Engineer: The target is a dienelactone hydrolase domain-containing protein from Pseudoalteromonas: MQYIVASDIFGKTAHLSHFTRQLQGASTMVDPYQGQLQAVMSEQQQYDVFMTKCGHDHYHKKLNIIVSRIAKPTTIIGFSAGGAAAWRSQAAVKNPLIKKLIAFYPNQVRHHLDLVANVQCEFIFAKQEAHFDVDPIATRLAQQANVTCQLVEHGHGFMNPLSKCFDSVAYQQYSKYLSVENNRLLITEFPTM

The starting minibinder is: MKKKELVKFLKKIKKEYEKIMENPKEQKKTLKYARKYFSDFKSMSDDELIQTLFFLAFILLSS

The two are predicted to dock like this:
């Protein structure tokens, strides 16, 4: 199993590199800034930079190119903007080697609820979102057979130390959990038991 | 480099996280201290080092 890890608006960061290195397989990080490290700034300031230098549609198109070139079975893991870009890419790119999407708090998915889950999709939503109610979004997505949703007791960005809602316990739990040989256990453990 | 002194420094960064995050002058002070007292950090760029310090403060101290 290979991995593509699509960053949030903070881009390529030390924590994302650490997360990626723990995965059991060849891994590629994707970010909005061509691998350029960003200055440490507030989340709002970083969002303004993201919208200027990339934008949601461009991030999706960038990820389309990358996933179309996948040559081995691949799991995509995306955070926030990267999770939403990956959701759009799994719908747009017909590559049978895309095996799974795991998306953390992908807020922009709320604008793309009509897309079909062509692969196994797992959404991990932050229960506390400032701009919209997550419950109806998760309910709508979970109507598809290939989609599972969790609403977790964390805020947006809980996997990133540069976010105000960072939760170090959650980061370690998900990093360890996703680093196991059998990522299929993650899907089995959350839907019903 | 003494691990106890690094841990003490990282605990201070964790405690002052928002102040350092939001204030470029505080970031510069933090980087200057890190490079002065911990030789492993001398060759890192400002952006690499501040992100590494935040990562270490939040991830390694929590384990």
């Amino acid at each position: 199993m290979q991995y593509i890890v699509a960053s949030d608006i903070f881009g390529k960061t030390a924590h994302l590199s650490h997360f990626t290195r723990q995965l059991q397989g060849a891994s590629t990080m994707v970010d909005p800034y061509q691998g350029q490290l960003q200055a440490v700034m507030s989340e709002q300031q970083q969002y303004d930079v993201f919208m200027t230098k990339c934008g949601h549609d461009h991030y999706h198109k960038k990820l389309n190119i990358i996933v179309s070139r996948i040559a081995k079975p691949t799991t995509i893991i995306g955070f926030s903007a990267g999770g939403a870009a990956a959701w759009r890419s799994q719908a747009a790119v017909k590559n049978p080697l895309i095996k799974k999407l795991i998306a953390f708090y992908p807020n922009q998915v709320r604008h793309h609820l009509d897309l079909v889950a062509n692969v196994q999709c797992e959404f991990i939503f932050a229960k506390q979102e400032a701009h919209f109610d997550v419950d109806p979004i998760a309910t709508r997505l979970a109507q598809q057979a290939n989609v599972t949703c969790q609403l977790v007791e964390h805020g947006h960005g809980f996997m990133n130390p540069l976010s105000k809602c960072f939760d170090s316990v959650a980061y370690q739990q998900y990093s360890k959990y996703l680093s196991v040989e059998n990522n299929r256990l993650l899907i089995t453990e959350f839907p019903t038991m | 480099m003494k691990k106890k002194e690094l841990v003490k420094f990282l605990k201070k960064i964790k405690k002052e996280y928002e102040k350092i995050m939001e204030n470029p002058k505080e970031q510069k002070k933090t980087l200057k201290y890190a490079r002065k007292y911990f030789s492993d950090f001398k060759s890192m760029s400002d952006d690499e080092l501040i992100q590494t310090l935040f990562f270490l403060a939040f991830i390694l101290l929590s384990s």

Analyst: Every structure and binding outcome here comes from prediction, not measurement.

Engineer: What does D47A/F55P do in the binder's third helix?

Analyst: The starting design, our reference, has no reliable placement on the target, so the old contacts are unknown. The variant comes out behind in the prediction, with an equally uncertain placement. Proline may disrupt the helix, but its effect can't be separated from the loss of aspartate.

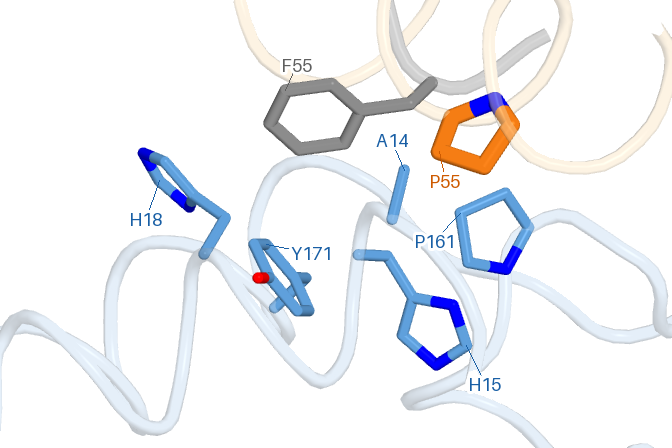
Binder mutation F55P near target A14, H15, H18, P161 and Y171, with the old side chain gray, the new one orange and target residues blue. Here and below, any dashes link polar atoms that lie close in one sampled model; only those that persist from model to model count as bonds in the text.

Engineer: How about M21F/S62D, in the first and third helices?

Analyst: Neither old residue has known partners. Predicted binding is about the same, so the reference stays. Adding an aromatic ring and a negative charge doesn't settle where the binder sits.

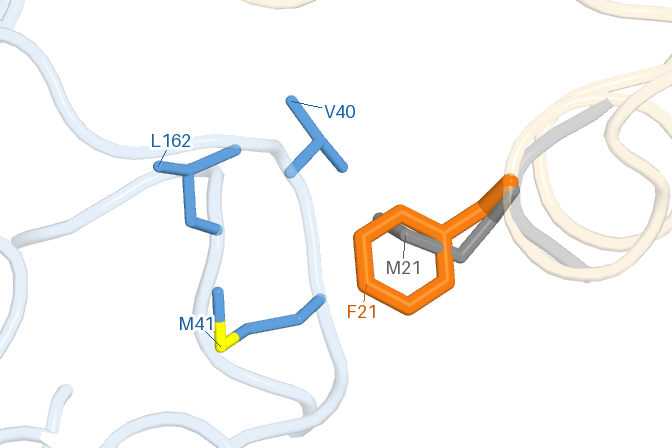
M21F near target V40, M41 and L162, with the old binder laid onto the new pose.

Engineer: And Q51T/S62M, both in the third helix?

Analyst: These replace polar residues whose contacts are unresolved. The pair is predicted to weaken binding, and no clear interface emerges. Threonine suits a helix less well than glutamine, which could contribute.

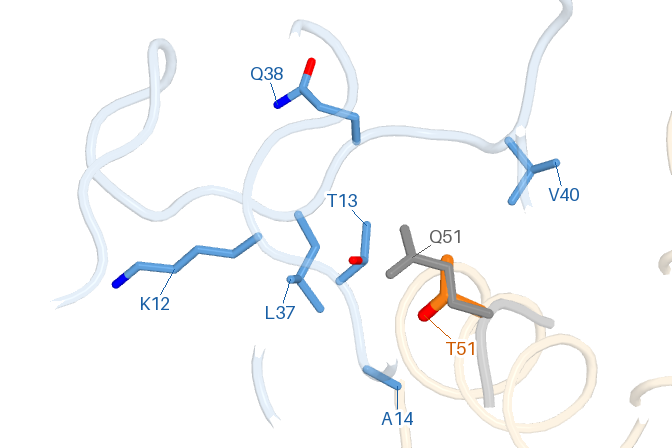
Q51T beside target T13, A14, L37 and Q38.

Engineer: What happens with Y17W/Q27V/Q51L/T52N?

Analyst: Binder Y17 is in the first helix, Q27 in the second and the others in the third, all without assignable contacts. By the model, this variant is less likely to bind. It swaps both glutamines for hydrophobic residues, but with its position still in doubt, no contact explains the loss.

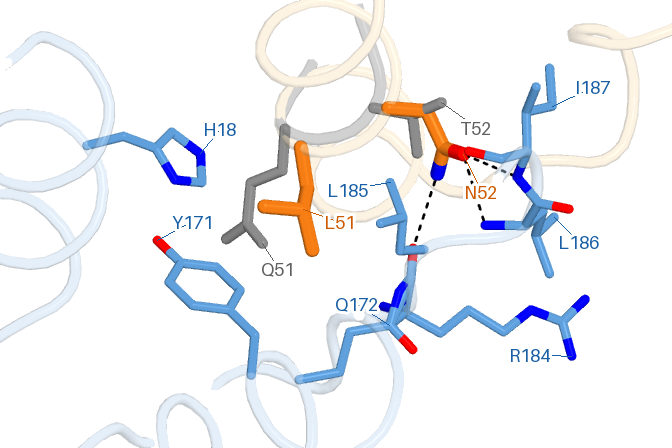
Q51L/T52N near target H18, Y171, Q172 and R184, with the old binder laid onto the new pose.

Engineer: What about Y17F/M21I/Q51S/I59V?

Analyst: This removes a hydroxyl and adds branching in the first helix, and shortens two side chains in the third, again with the old contacts unknown. The combination is computed to be unfavorable. It yields no dependable complex, and this result alone can't single out a mutation.

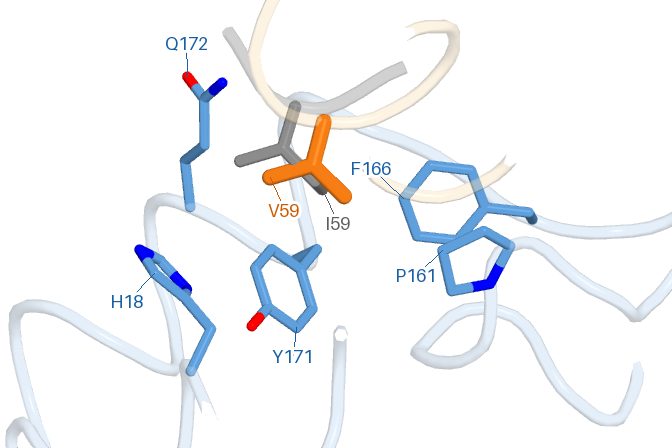
I59V among target H18, P161, F166, Y171 and Q172.

Engineer: What does M21I do alone?

Analyst: It trades a flexible methionine, partners unknown, for a branched residue of similar size. The prediction is essentially unchanged, and the placement remains uncertain. This reference seems to tolerate either hydrophobic side chain.

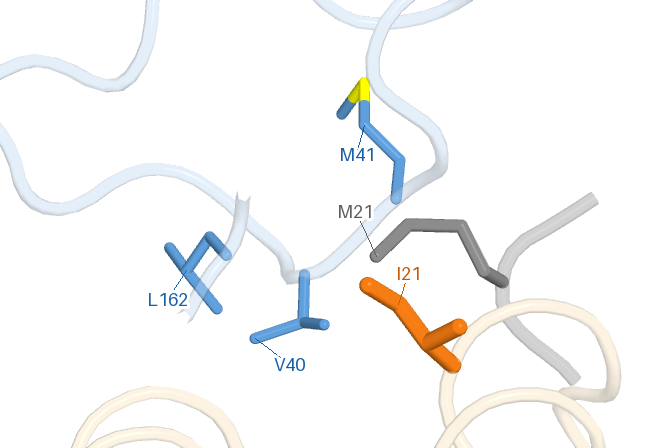
M21I beside target V40, M41 and L162.

Engineer: And Q51S alone?

Analyst: The glutamine has no established contact in this reference. With serine, the binder is predicted to bind more weakly, so this mutation may account for some of the four-mutation variant's loss. Shorter reach or lower helix propensity could matter, though there is no trustworthy interface to check.

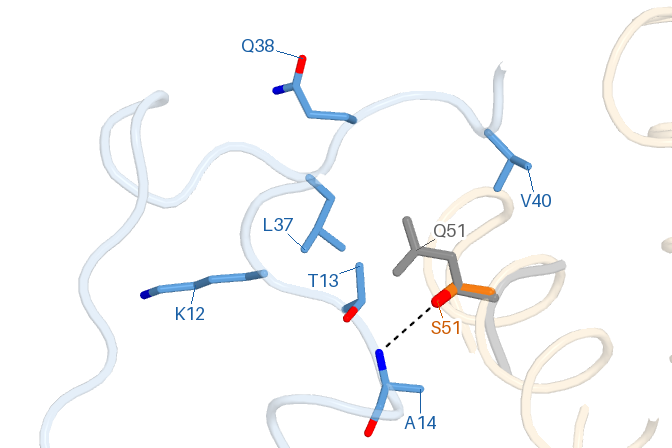
Q51S near target T13, A14, L37 and Q38.

Engineer: What about I59V by itself?

Analyst: That trims a carbon from a third-helix isoleucine whose partners are unresolved. The variant comes out about level in the prediction, still without a definite binding position. The starting design remains the reference.

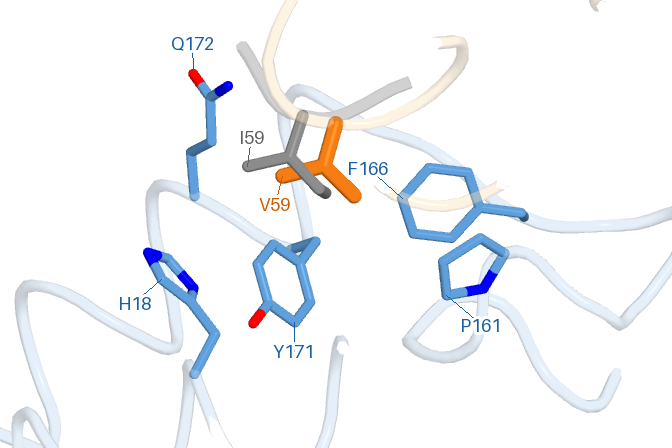
I59V with target P161, F166, Y171 and Q172.

Engineer: What comes of F58W/I59F?

Analyst: Both third-helix residues get larger, and their original contacts are unknown. By the model, binding is about as likely as before. Extra aromatic bulk doesn't appear to anchor the binder.

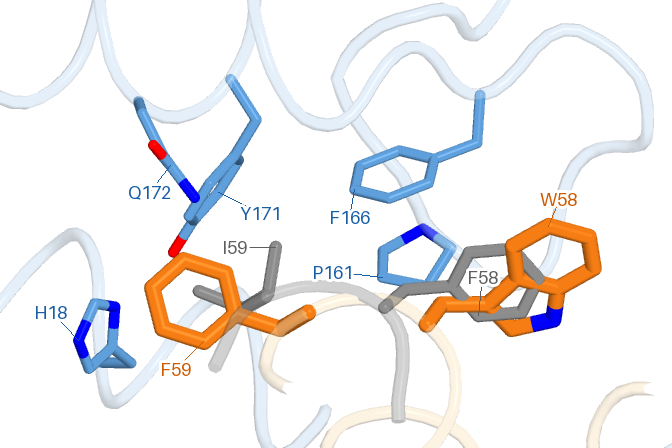
F58W/I59F near target H18, P161, F166, Y171 and Q172.

Engineer: And S62E, near the binder's C terminus?

Analyst: The serine has no known partner, and glutamate makes little difference to predicted binding. The placement stays unresolved. As in the variant containing S62D, nothing suggests a benefit from negative charge here.

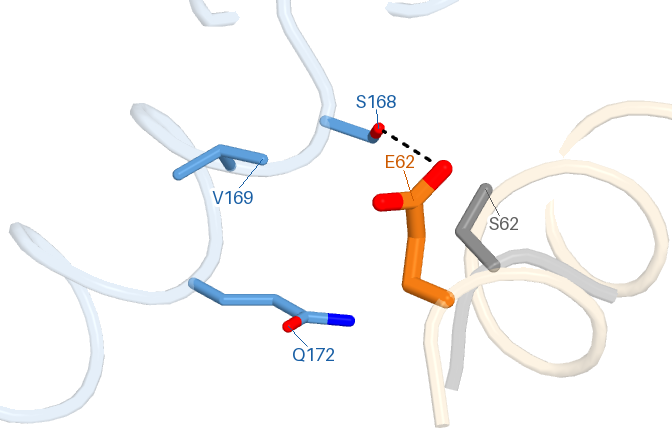
S62E beside target S168, V169 and Q172.

Engineer: What does F58M do?

Analyst: It replaces a third-helix phenylalanine whose contacts can't be assigned. The mutation is predicted to strengthen binding, and this variant becomes the reference. The binder now has a well-defined position, with its M58 against target loop residues P161 and F166. Flexible methionine may fit these rings better than a rigid aromatic side chain, which is consistent with the lack of gain from F58W/I59F.

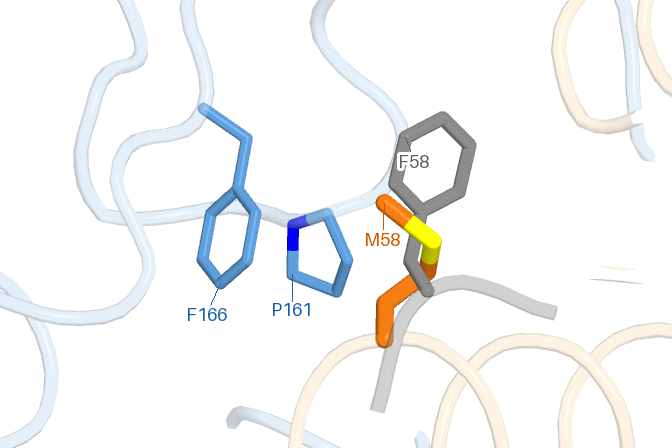
F58M with target P161 and F166.

Engineer: How does the neighboring I59E fare on that reference?

Analyst: Binder I59 rests against target H15, P161, F166 and Y171. With glutamate, the variant comes out behind in the prediction, and it can no longer be placed reliably. The likely cost is putting a charge against a largely nonpolar patch, where it would shed water with little compensation.

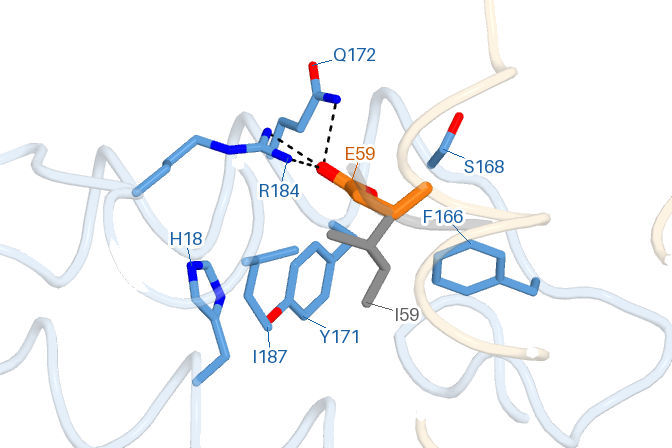
I59E near target H18, F166, Y171, Q172 and R184.

Engineer: What about L6Y/Q27N/Q51M, one mutation in each helix?

Analyst: Binder L6 touches target F190, and binder Q27 hydrogen-bonds to the backbone of target V40. Binder Q51 lies against target L37 and hydrogen-bonds to the backbone of target Q38. This variant is predicted to bind far more weakly, and its placement becomes uncertain. Asparagine may be too short to keep its bond, methionine lacks glutamine's amide, and tyrosine may crowd the leucine's site. Any of these could contribute, and none is kept.

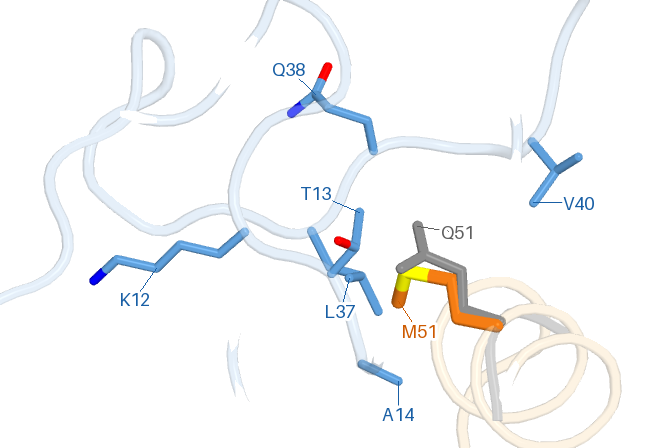
Q51M near target T13, L37, Q38 and V40, with the variant laid onto the earlier design's pose.

Engineer: What does the charge reversal D40R do?

Analyst: Binder D40 sits in a loop and has no consistent contact with the target. Predicted binding stays about the same, so the reference keeps aspartate. Arginine does reach target F190, but an added contact need not be a gain, perhaps because restraining a long, flexible side chain has its own cost.

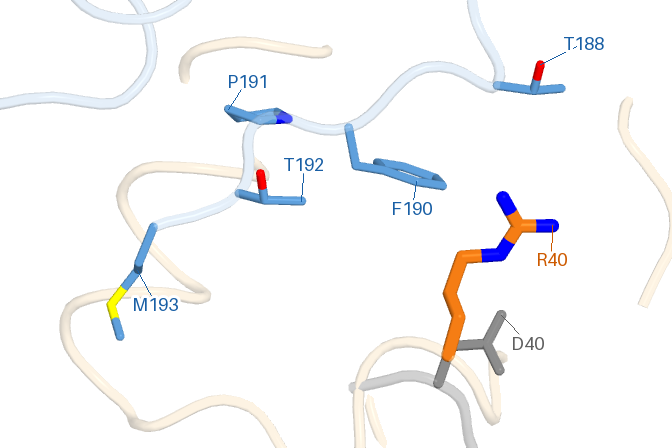
D40R beside target T188, F190, P191, T192 and M193.

Engineer: And Y17W/I59V?

Analyst: Binder Y17 hydrogen-bonds to the backbone of target P161, while binder I59 touches target H15, P161, F166 and Y171. The pair comes out ahead in the prediction and joins the reference. Binder W17 keeps the backbone bond and also lies along target L162, S163 and K164. Binder V59 loses target H15, keeps the other partners and makes a backbone hydrogen bond to target Q172.

Tryptophan plausibly helps by combining a hydrogen-bond donor with a broader ring. Still, neither mutation is isolated here: the neutral result for I59V comes from the starting design, where Y17W also appears in a losing combination.

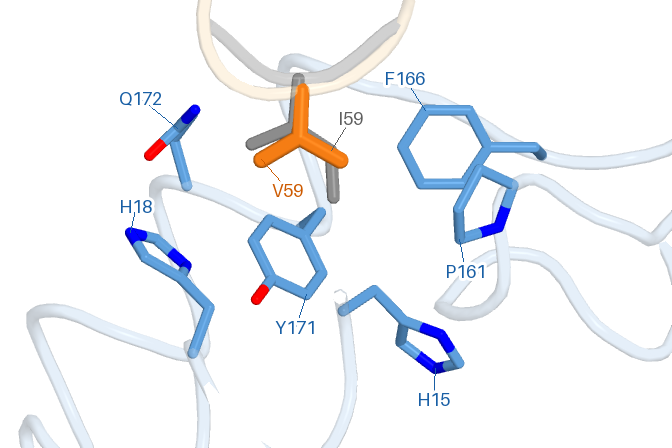
I59V among target H15, P161, F166, Y171 and Q172.

Engineer: What happens with F9L/E18D/D47A/Q51S?

Analyst: In the binder's first helix, F9 has no lasting target contact, and E18 forms a salt bridge with target K164. In its third, D47 touches target L37 and A39, and binder Q51 meets target T13 and L37 while bonding to the Q38 backbone. The variant is predicted to bind more tightly and becomes the reference.

Binder L9 stays off the interface, and D18 only grazes target K164. Binder A47 retains target L37, and binder S51 hydrogen-bonds to the backbone of target A14. Elsewhere, binder F54 loses target V40, and binder V59 loses target P161.

With these losses, the contacts don't readily explain the gain. Removing a charge beside target L37 might help, as might the new hydrogen bond. Since Q51S alone is computed to be unfavorable in the starting design, either its effect depends on context or the other mutations outweigh it.

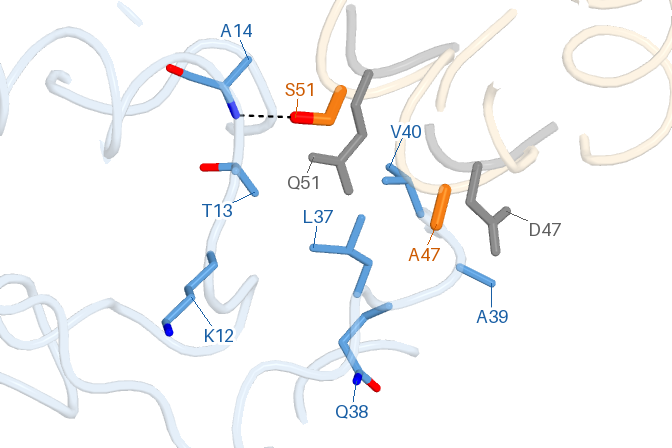
D47A/Q51S near target T13, A14, L37, Q38 and A39.

Engineer: How about E16N/S43G/I50M?

Analyst: Binder E16, in the first helix, and S43, in a loop, have no persistent target partners. Binder I50, in the third helix, touches target V40. By the model, this variant is more likely to bind, and it takes over as the reference. Binder N16 and G43 still lack steady partners, while M50 keeps target V40. Binder M21 gains target M41, and binder F54 regains target V40. Methionine or a more flexible binder loop may let the helices settle against this target loop, but the credit can't be divided.

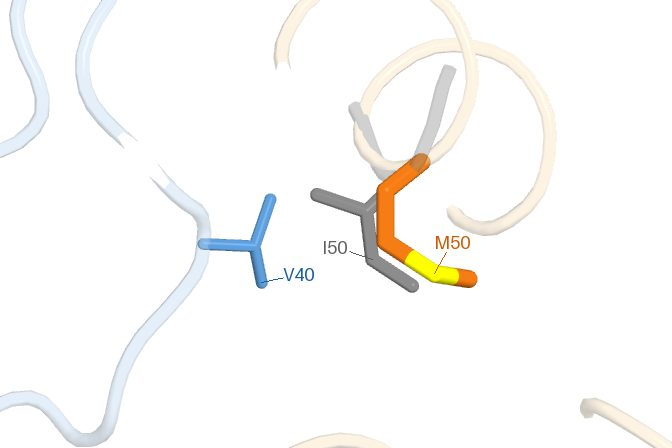
I50M beside target V40.

Engineer: What does A47V/M58T/V59A do along the third helix?

Analyst: Binder A47 touches target L37, and binder M58 touches target P161 and F166. Binder V59 meets target F166 and Y171, with a backbone bond to Q172. The variant comes out far behind in the prediction, so the reference stands.

Binder V47 adds target Q38 and A39, but binder T58 loses target P161, and binder A59 loses target Y171. Both shortened residues still touch target F166, and the backbone bond survives. Thinner hydrophobic packing is a plausible cause, although valine at binder position 47 could also carry a cost.

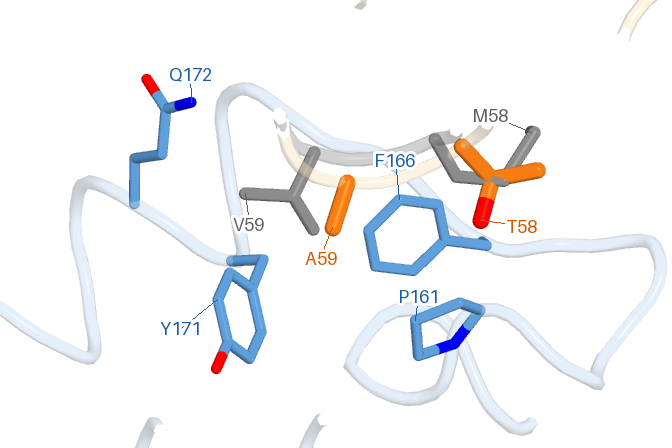
M58T/V59A with target P161, F166, Y171 and Q172.

Engineer: Which design is best overall?

Analyst: It is the one carrying F9L/E16N/Y17W/E18D/S43G/D47A/I50M/Q51S/F58M/I59V, which comes out far ahead of the start in the prediction and has a confidently modelled interface. Its sequence is: MKKKELVKLLKKIKKNWDKIMENPKEQKKTLKYARKYFSDFKGMSDAELMSTLFFLAMVLLSS

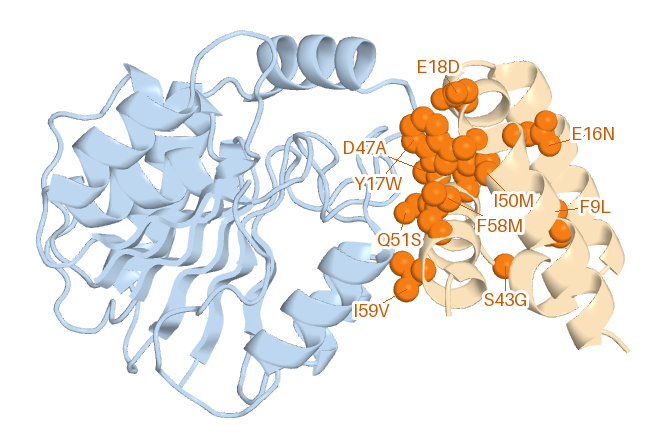
The whole final complex, with the target pale blue, the binder pale orange and side chains that differ from the start as orange spheres.

Engineer: What does this target want from a binder?

Analyst: The predictions favor hydrophobic side chains from the binder's third helix against target P161, F166 and Y171. Methionine at binder position 58 has the clearest support, as the only isolated gain. Isoleucine or valine suits position 59, and binder F55 extends the contact across target A14, H15, H18 and Y171.

They also favor nonpolar cover for the target's loops. Binder M21, M50 and F54 gather around target V40, with M21 and F54 also reaching target L162, while binder A47 and E48 lie against target L37. Hydrogen bonds to the target's backbone complete the modelled interface: binder W17 to target P161, binder Q27 to target V40 and binder S51 to target A14. That suggests a broad aromatic donor at 17, a long amide at 27 and a polar residue at 51 whose best length may depend on its neighbors. The salt bridge to target K164 appears dispensable.

The predictions argue against glutamate at binder position 59. Less certainly, because the mutations come in groups, they disfavor proline within the third helix, shrinking positions 58 and 59 together, and giving up the hydrogen bonds at 27 and 51.